# Mutating a minibinder against a Pseudomonas ABC-three component system protein

Target, ABC-three component system middle component 5 (possibly one domain of it): MLIYHPAYDAYHCVFRMLSILSVIPSLEYDKARLLDFYLTFPSAVQKITLPKTLSHGKRTAKKFENIYHDPFDPFLIFKDMRAIQISAIGCLVASGIVDRSSYAEGIISRTNVKLPKSLETRISVFFESRPEIGDFILQDLAILPLRGINGLKHRTGLLEYKYDIS

Starting design, a 66-residue minibinder: MSESSKFIERLLEAFEKPTPETFRRALEEARKLGVSKEFKKLVSAVLKKGGNREAAKFYQKLEEEE

The predicted pose of the binder on its target:
């Protein structure tokens, strides 16, 4: 059996990006990378410095602990995912599914290009496999700003937030 | 079905069920759209991290055919 590591699975990376865009039609490139990481490792939400209004996310995230795949070093794994994430998004931009002009400005914006129905069905099944935590990541976390002292960069510690604090 | 939709379908098929034929079909669609470079970057990124070995074998064969 080949060694499987979810952080390096290109099928699921492209798939997760499409899933994010199905809920959030436009978002910052760096925010998409963060949300992709948490969809890959939902238990990592437990390590986010969450505002009190979102503290329930830690309990929900604990249900998704996976001793075989959960990263020992989230910062290192997140850095390692960058090349696949960039290339997956690049395929979506180049194919016209993500708007090229917005991408030049650091924004990932979904176009009106339709996906095959079989893929739309797979996206639905994906969300069913992540009850509660999928909604938390894509609705509650995603609303937090990317930058600033209260932003996702600072709260997660996975990006170099000190250059983005204004 | 748009060329964009067809390319994404073939790309996902190749990484889900990697064979020389599924990757050849994905590369074919990428060429029609002019996105072969981005497709190959994704394959390379996967290979670099010790991803699917069938993808590695197919990518090597694709480079030999070019």
């Amino acid at each position: 059996m080949l060694i499987y590591h979810p952080a390096y699975d290109a099928y699921h990376c492209v798939f997760r990006m499409l899933s994010i865009l199905s809920v959030i039609p436009s978002l910052e490139y760096d925010k998409a990378r963060l949300l992709d990481f948490y969809l890959t490792f939902p238990s990592a939400v437990q390590k986010i410095t969450l505002p009190k209004t979102l503290s329930h996310g830690k309990r929900t995230a604990k249900k998704f602990e996976n001793i075989y795949h959960d990263p020992f070093d989230p910062f290192l794994i997140f850095k390692d995912m960058r090349a696949i994430q960039i290339s997956a998004i690049g395929c979506l931009v180049a194919s016209g599914i993500v708007d090229r002009s917005s991408y030049a400005e650091g924004i990932i914006s979904r176009t009106n290009v339709k996906l095959p129905k079989s893929l739309e069905t797979r996206i639905s099944v994906f969300f069913e496999s992540r009850p509660e935590i999928g909604d938390f990541i894509l609705q509650d976390l995603a609303i937090l700003p990317l930058r600033g002292i209260n932003g996702l960069k600072h709260r997660t510690g996975l990006l170099e937030y000190k250059y983005d604090i204004s | 079905m748009s060329e964009s939709s067809k390319f994404i379908e073939r790309l996902l098929e190749a990484f889900e069920k990697p064979t020389p034929e599924t990757f050849r079909r994905a590369l074919e669609e990428a060429r029609k759209l002019g996105v072969s470079k981005e497709f190959k970057k994704l394959v390379s990124a996967v290979l670099k991290k010790g991803g699917n070995r069938e993808a590695a074998k197919f990518y090597q064969k694709l480079e030999e055919e070019e």

The site is largely helical and nonpolar. Binder helix 1 lies against target A10, Y11, V14, S95 and the loop around P116, while helix 3 follows the target from D80 to A94. Salt bridges join binder E16 to target R122 and binder K49 to target D80.

All structures and binding outcomes here are computed, not measured. Each trial mutates the running best, initially the starting design, and is compared with it.

## Trial 1: L12W/E16W/K41T

L12W/E16W/K41T greatly reduces predicted binding, and no reliable complex emerges. Binder L12 ordinarily packs against target Y11, V14 and L119, where tryptophan may be too large. E16W also removes the acid that pairs with target R122, and K41T alters a residue that only grazes target S87, so the cause is unresolved.

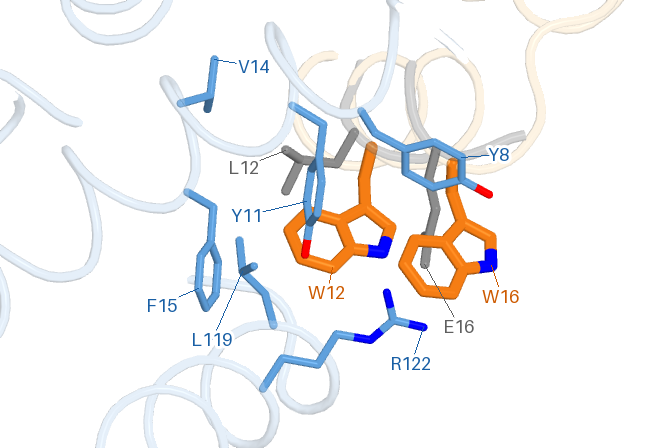
L12W and E16W near target Y11, V14, L119 and R122, with old side chains gray, new ones orange and target residues blue. Throughout, dashed lines are the polar contacts of just the one model drawn; a bond that most other predictions lack is treated as absent in the text.

## Trial 2: E9Q/L42V

E9Q/L42V is disfavored by the calculation, with no dependable placement of the binder. Binder E9 rests on target P116, and L42 reaches from helix 3 to target A10, S87, A88 and C91. The shorter valine may underfill that space, though E9Q could contribute.

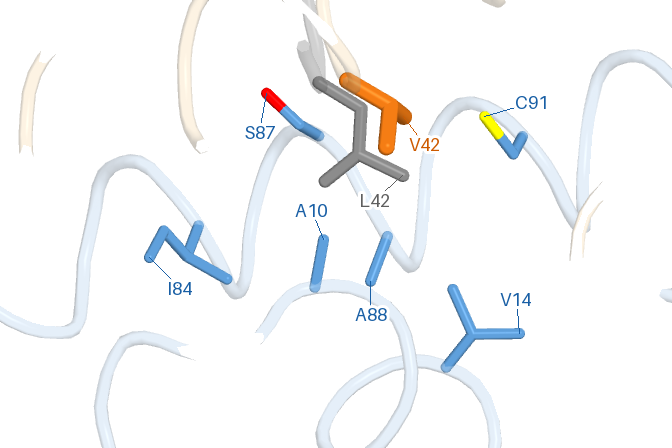
L42V among target A10, S87, A88 and C91.

## Trial 3: I8V/V35L

I8V/V35L is predicted to be deleterious. One carbon shorter, binder V8 keeps target I97 but loses L92. Binder L35 touches target S95 as well as A94, while binder L33 loses S95. Either mutation could be responsible.

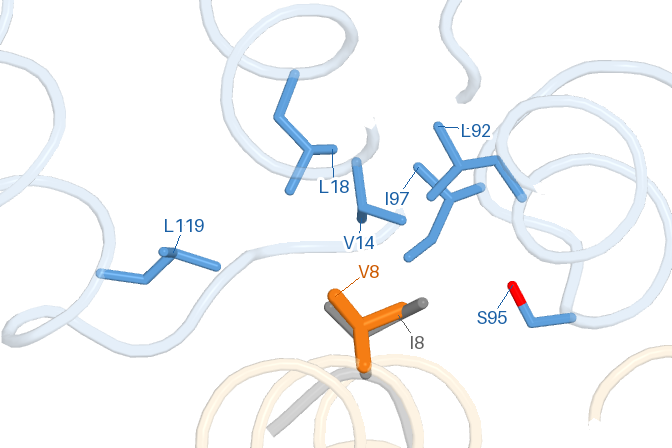
I8V near target L92 and I97.

## Trial 4: E16Y/L42I

E16Y/L42I is computed to be unfavorable and leaves the binding mode uncertain. Tyrosine cannot form the salt bridge to target R122. Isoleucine, like valine, branches close to the backbone and may fit against target A10 and C91 less well than leucine, but neither replacement of L42 is tested alone.

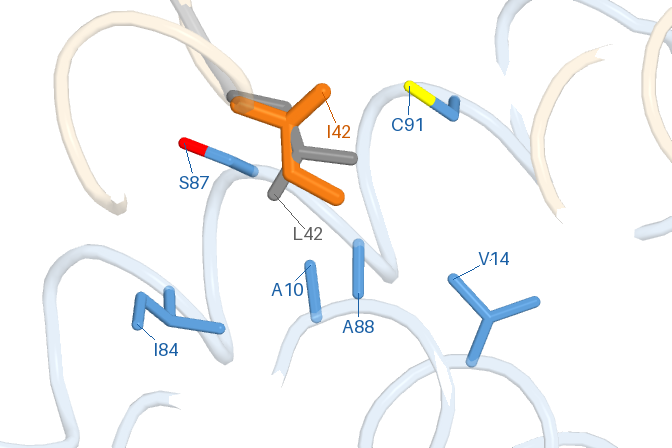
L42I among target A10, S87, A88 and C91.

## Trial 5: V35L

V35L alone reduces predicted binding. Leucine again adds target S95 to its contact with A94, but binder F7 and L33 lose S95, and binder E38 loses target C91. The larger side chain appears to displace its neighbors, which could also account for trial 3.

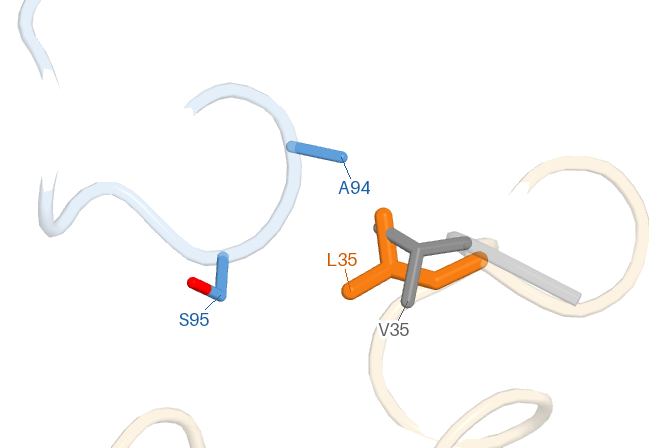
V35L beside target A94 and S95.

## Trial 6: E16R

E16R improves predicted binding and becomes the running best. Arginine still packs on target Y11, but the salt bridge to target R122 gives way to two nearby positive charges. Binder M1 and V46 also lose their packing on target P116 and A10, respectively. These contacts do not explain the gain.

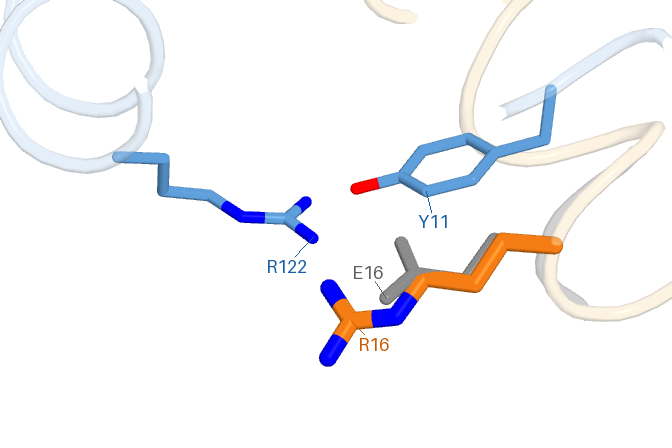
E16R beside target Y11 and R122.

## Trial 7: M1I/I8H

M1I/I8H is strongly disfavored by the calculation, and the binder finds no convincing position. Binder M1 only brushes target P116, whereas I8 packs on target I97. A polar histidine in that nonpolar setting is the likelier cause.

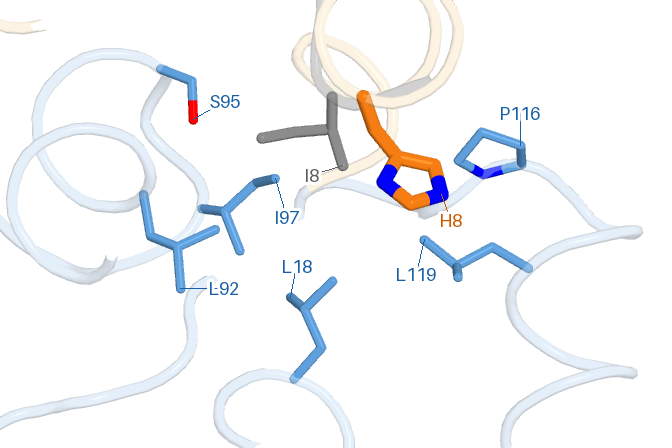
I8H, overlaid on the earlier design's pose, near target L92, I97 and L119.

## Trial 8: R16M/E38R

R16M/E38R is predicted to be highly deleterious and yields no trustworthy complex. Methionine replaces the arginine lying on target Y11, and E38R reverses a charge against target G90, C91 and A94. Repulsion from nearby target R100 is possible but unproven.

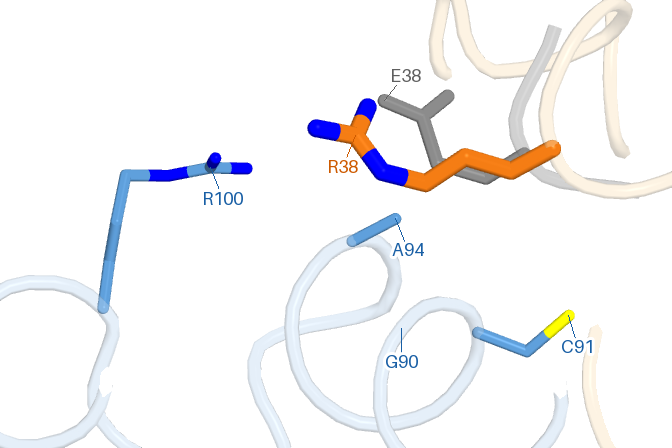
E38R near target G90, C91, A94 and R100.

## Trial 9: S4T/S5E/G51A

S4T/S5E/G51A is favored by the calculation, and all three mutations carry forward. Binder T4 preserves serine's hydrogen bond to the backbone of target S95 and, with an extra methyl group, also packs on I97 and V113. Binder E5 gives up a hydrogen bond to the backbone of target K114 but lies along K114, L115 and P116.

Binder I8 gains target P116, and A51 lightly touches target M1 and Y8, where glycine had no lasting contact. Broader packing plausibly helps, though no single mutation can be credited.

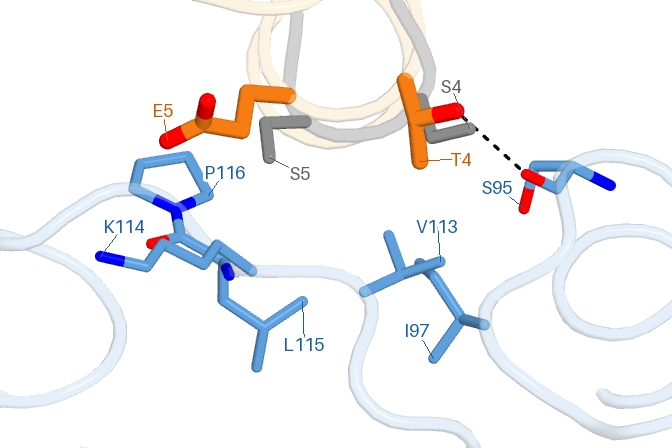
S4T and S5E near target S95, I97 and V113 through P116.

## Trial 10: E5R

E5R sharply reduces predicted binding. Arginine touches the same target residues, K114, L115 and P116, although binder I8 loses P116. A positive charge beside target K114 may be the problem, or the longer side chain may disturb the seating of helix 1.

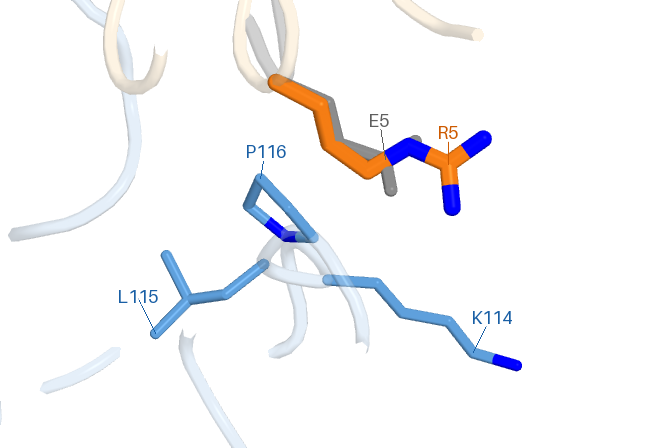
E5R along target K114, L115 and P116.

## Trial 11: L47A/Q60E

L47A/Q60E is predicted to be beneficial and joins the running best. Neither position, in helices 3 and 4, makes lasting contact with the target before or after. Binder K49 trades packing on target D80 for a hydrogen bond to its backbone, and binder A51 settles onto target Y8. The effect seems indirect, perhaps a small adjustment of the binder's fold.

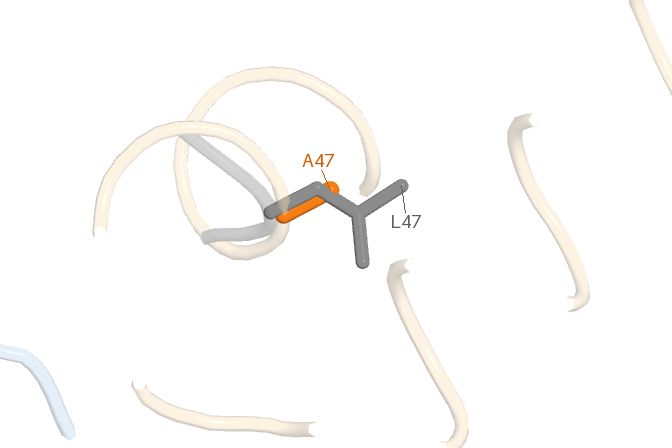
L47A, with no target residue close enough to be drawn.

## Trial 12: E5S/F15Q

E5S/F15Q is computed to be very unfavorable. Binder S5 regains its hydrogen bond to the backbone of target K114 but loses the packing along that loop. Binder Q15 hydrogen-bonds to target D9 and R122 and touches Y11 and H12, but gives up phenylalanine's contact with A10.

Binder L12 shifts from target Y11 toward target F15 and R122, and binder T4 and F7 stop packing on target S95. The new hydrogen bonds apparently cannot offset the disturbed packing.

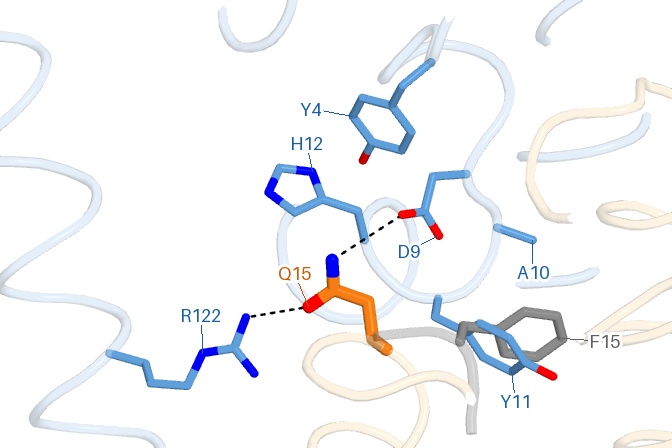
F15Q among target D9, A10, Y11, H12 and R122.

## Trial 13: E38R/A45T/K49A

E38R/A45T/K49A is inferior by the score. Binder R38 retains glutamate's packing partners, and T45 adds a hydrogen bond to target S87. However, A49 loses both the salt bridge and the hydrogen bond to target D80, and binder V46 leaves target I84. Losing the D80 anchor is a plausible cause, though not an isolated one.

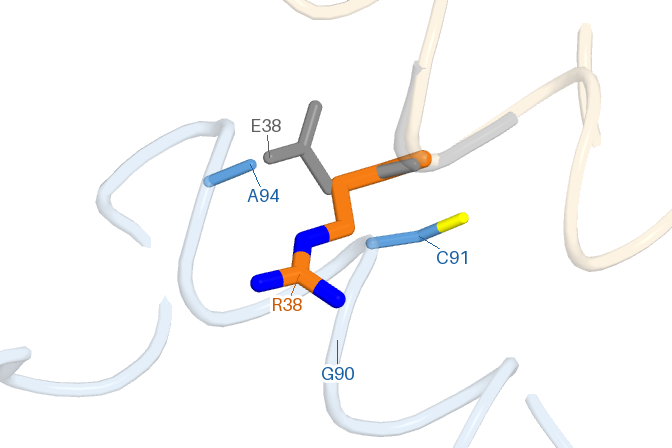
E38R against target G90, C91 and A94.

## Trial 14: M1K/E5Q/A51T

M1K/E5Q/A51T leaves predicted binding essentially unchanged and is not kept. Binder K1 loses target P116, and T51 keeps target H5 but not Y8. Binder Q5 retains glutamate's packing and adds hydrogen bonds to the backbone of target K114 and L115. Position 5 may not need a negative charge, although gains and losses could be cancelling.

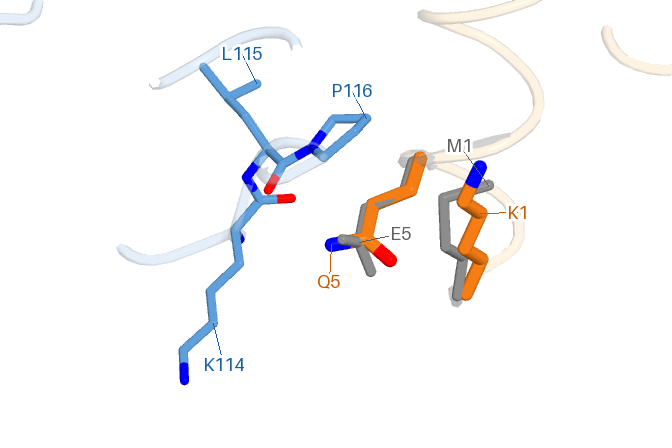
E5Q and M1K near target K114, L115 and P116.

## Trial 15: L12F/F39E/A45L

With L12F/F39E/A45L, predicted binding is greatly reduced and the docking is unreliable. Larger side chains could crowd target Y11, V14 and L119 at position 12, or A83 and I84 at position 45. F39E also puts a charge in place of a ring that just reaches target C91. Any of these could be at fault.

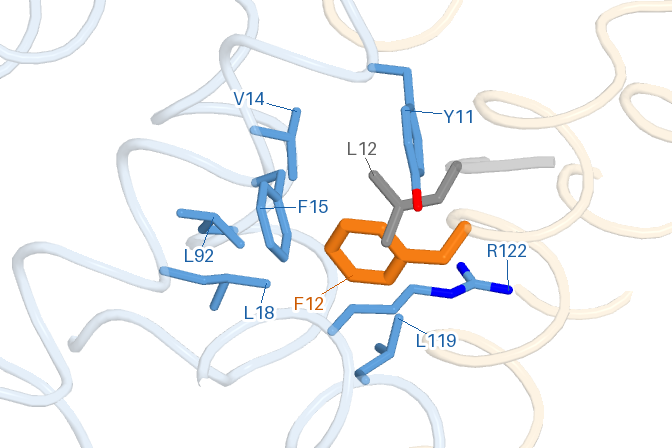
L12F near target Y11, V14 and L119.

## Trial 16: L12Y/R16S/A45M

The calculation strongly disfavors L12Y/R16S/A45M. Binder Y12 hydrogen-bonds to target R122 but abandons leucine's partners, Y11, V14 and L119. Binder S16 makes no lasting contact, and M45 keeps target A83 but loses I84. Neighbors shift too, with binder F15 leaving target A10 and binder V46 moving from I84 to A10. Extra bulk seems to unsettle both helices.

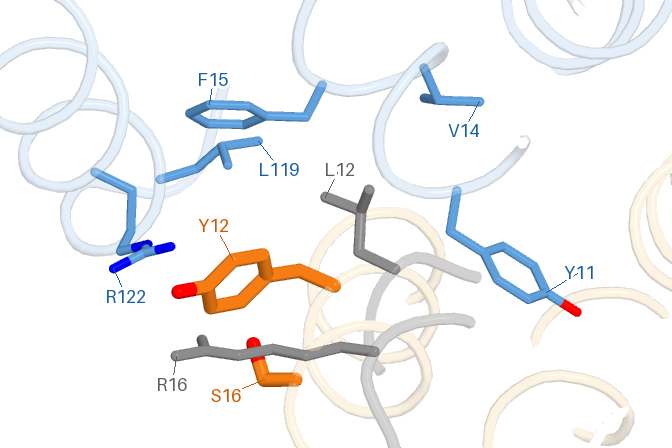
L12Y and R16S near target Y11, V14, L119 and R122.

## Trial 17: R16S

R16S alone is predicted to be roughly neutral, so R16 stays. Serine still touches target Y11, with no like charge beside target R122. This points to L12Y or A45M as the trouble in trial 16, and suggests that the gain in trial 6 owes more to removing glutamate than to adding arginine.

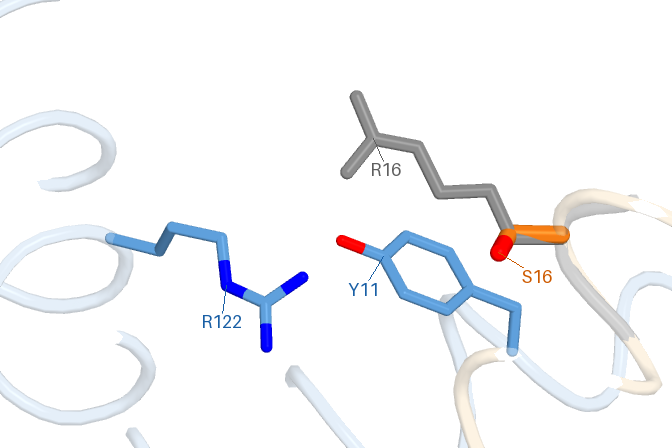
R16S beside target Y11 and R122.

## Trial 18: F39Q

F39Q is computed to be strongly unfavorable, and no credible complex forms. Binder F39 makes only marginal contact with target C91, too little to explain the loss. Its ring may instead support the binder's core and hold helix 3 in place, which would also fit the result with F39E.

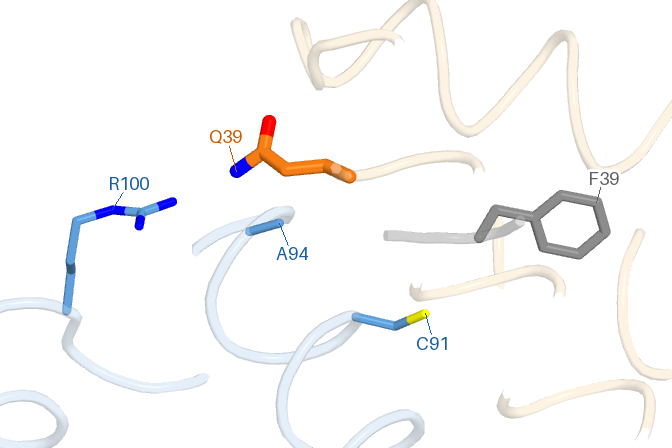
F39Q, overlaid on the earlier design's pose, near target C91, A94 and R100.

## The resulting design

The overall best comes from trial 11 and carries S4T/S5E/E16R/L47A/G51A/Q60E. Its predicted binding is greatly improved over the start, and its interface is modeled with confidence.

Final sequence: MSETEKFIERLLEAFRKPTPETFRRALEEARKLGVSKEFKKLVSAVAKKGANREAAKFYEKLEEEE

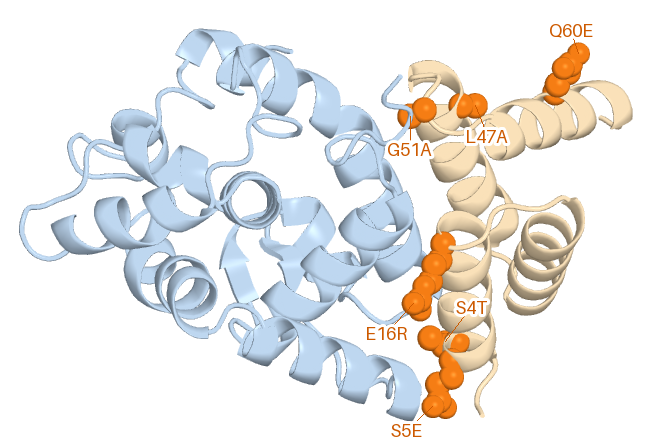
The final complex, with the target pale blue, the binder pale orange and side chains that differ from the start as orange spheres.

## What this target wants from a binder

The predictions favor closely fitted nonpolar side chains on two helices. On binder helix 1, I8 meets target I97, P116 and L119, while L11, L12 and F15 cover the patch around target A10, Y11 and V14. On helix 3, V35, L42, A45 and V46 follow the target from A83 to A94, with E38 packed alongside and F39 probably supporting the fold.

At the edges, the favored design has T4 hydrogen-bonded to the backbone of target S95, K49 paired with target D80, and A51 against target H5 and Y8. Position 5 appears to accept glutamate or glutamine along the target's K114 loop. Position 16 does about equally well with arginine or serine and needs no salt bridge to target R122.

The clearest mutations to avoid, each disfavored alone, are E5R, V35L and F39Q. Aromatics at 12, polar residues at 8 or 15, β-branched residues at 42, arginine at 38, larger residues at 45 and loss of K49 are also disfavored, though only in combination with other mutations. Throughout, an added hydrogen bond is not predicted to make up for disrupted packing.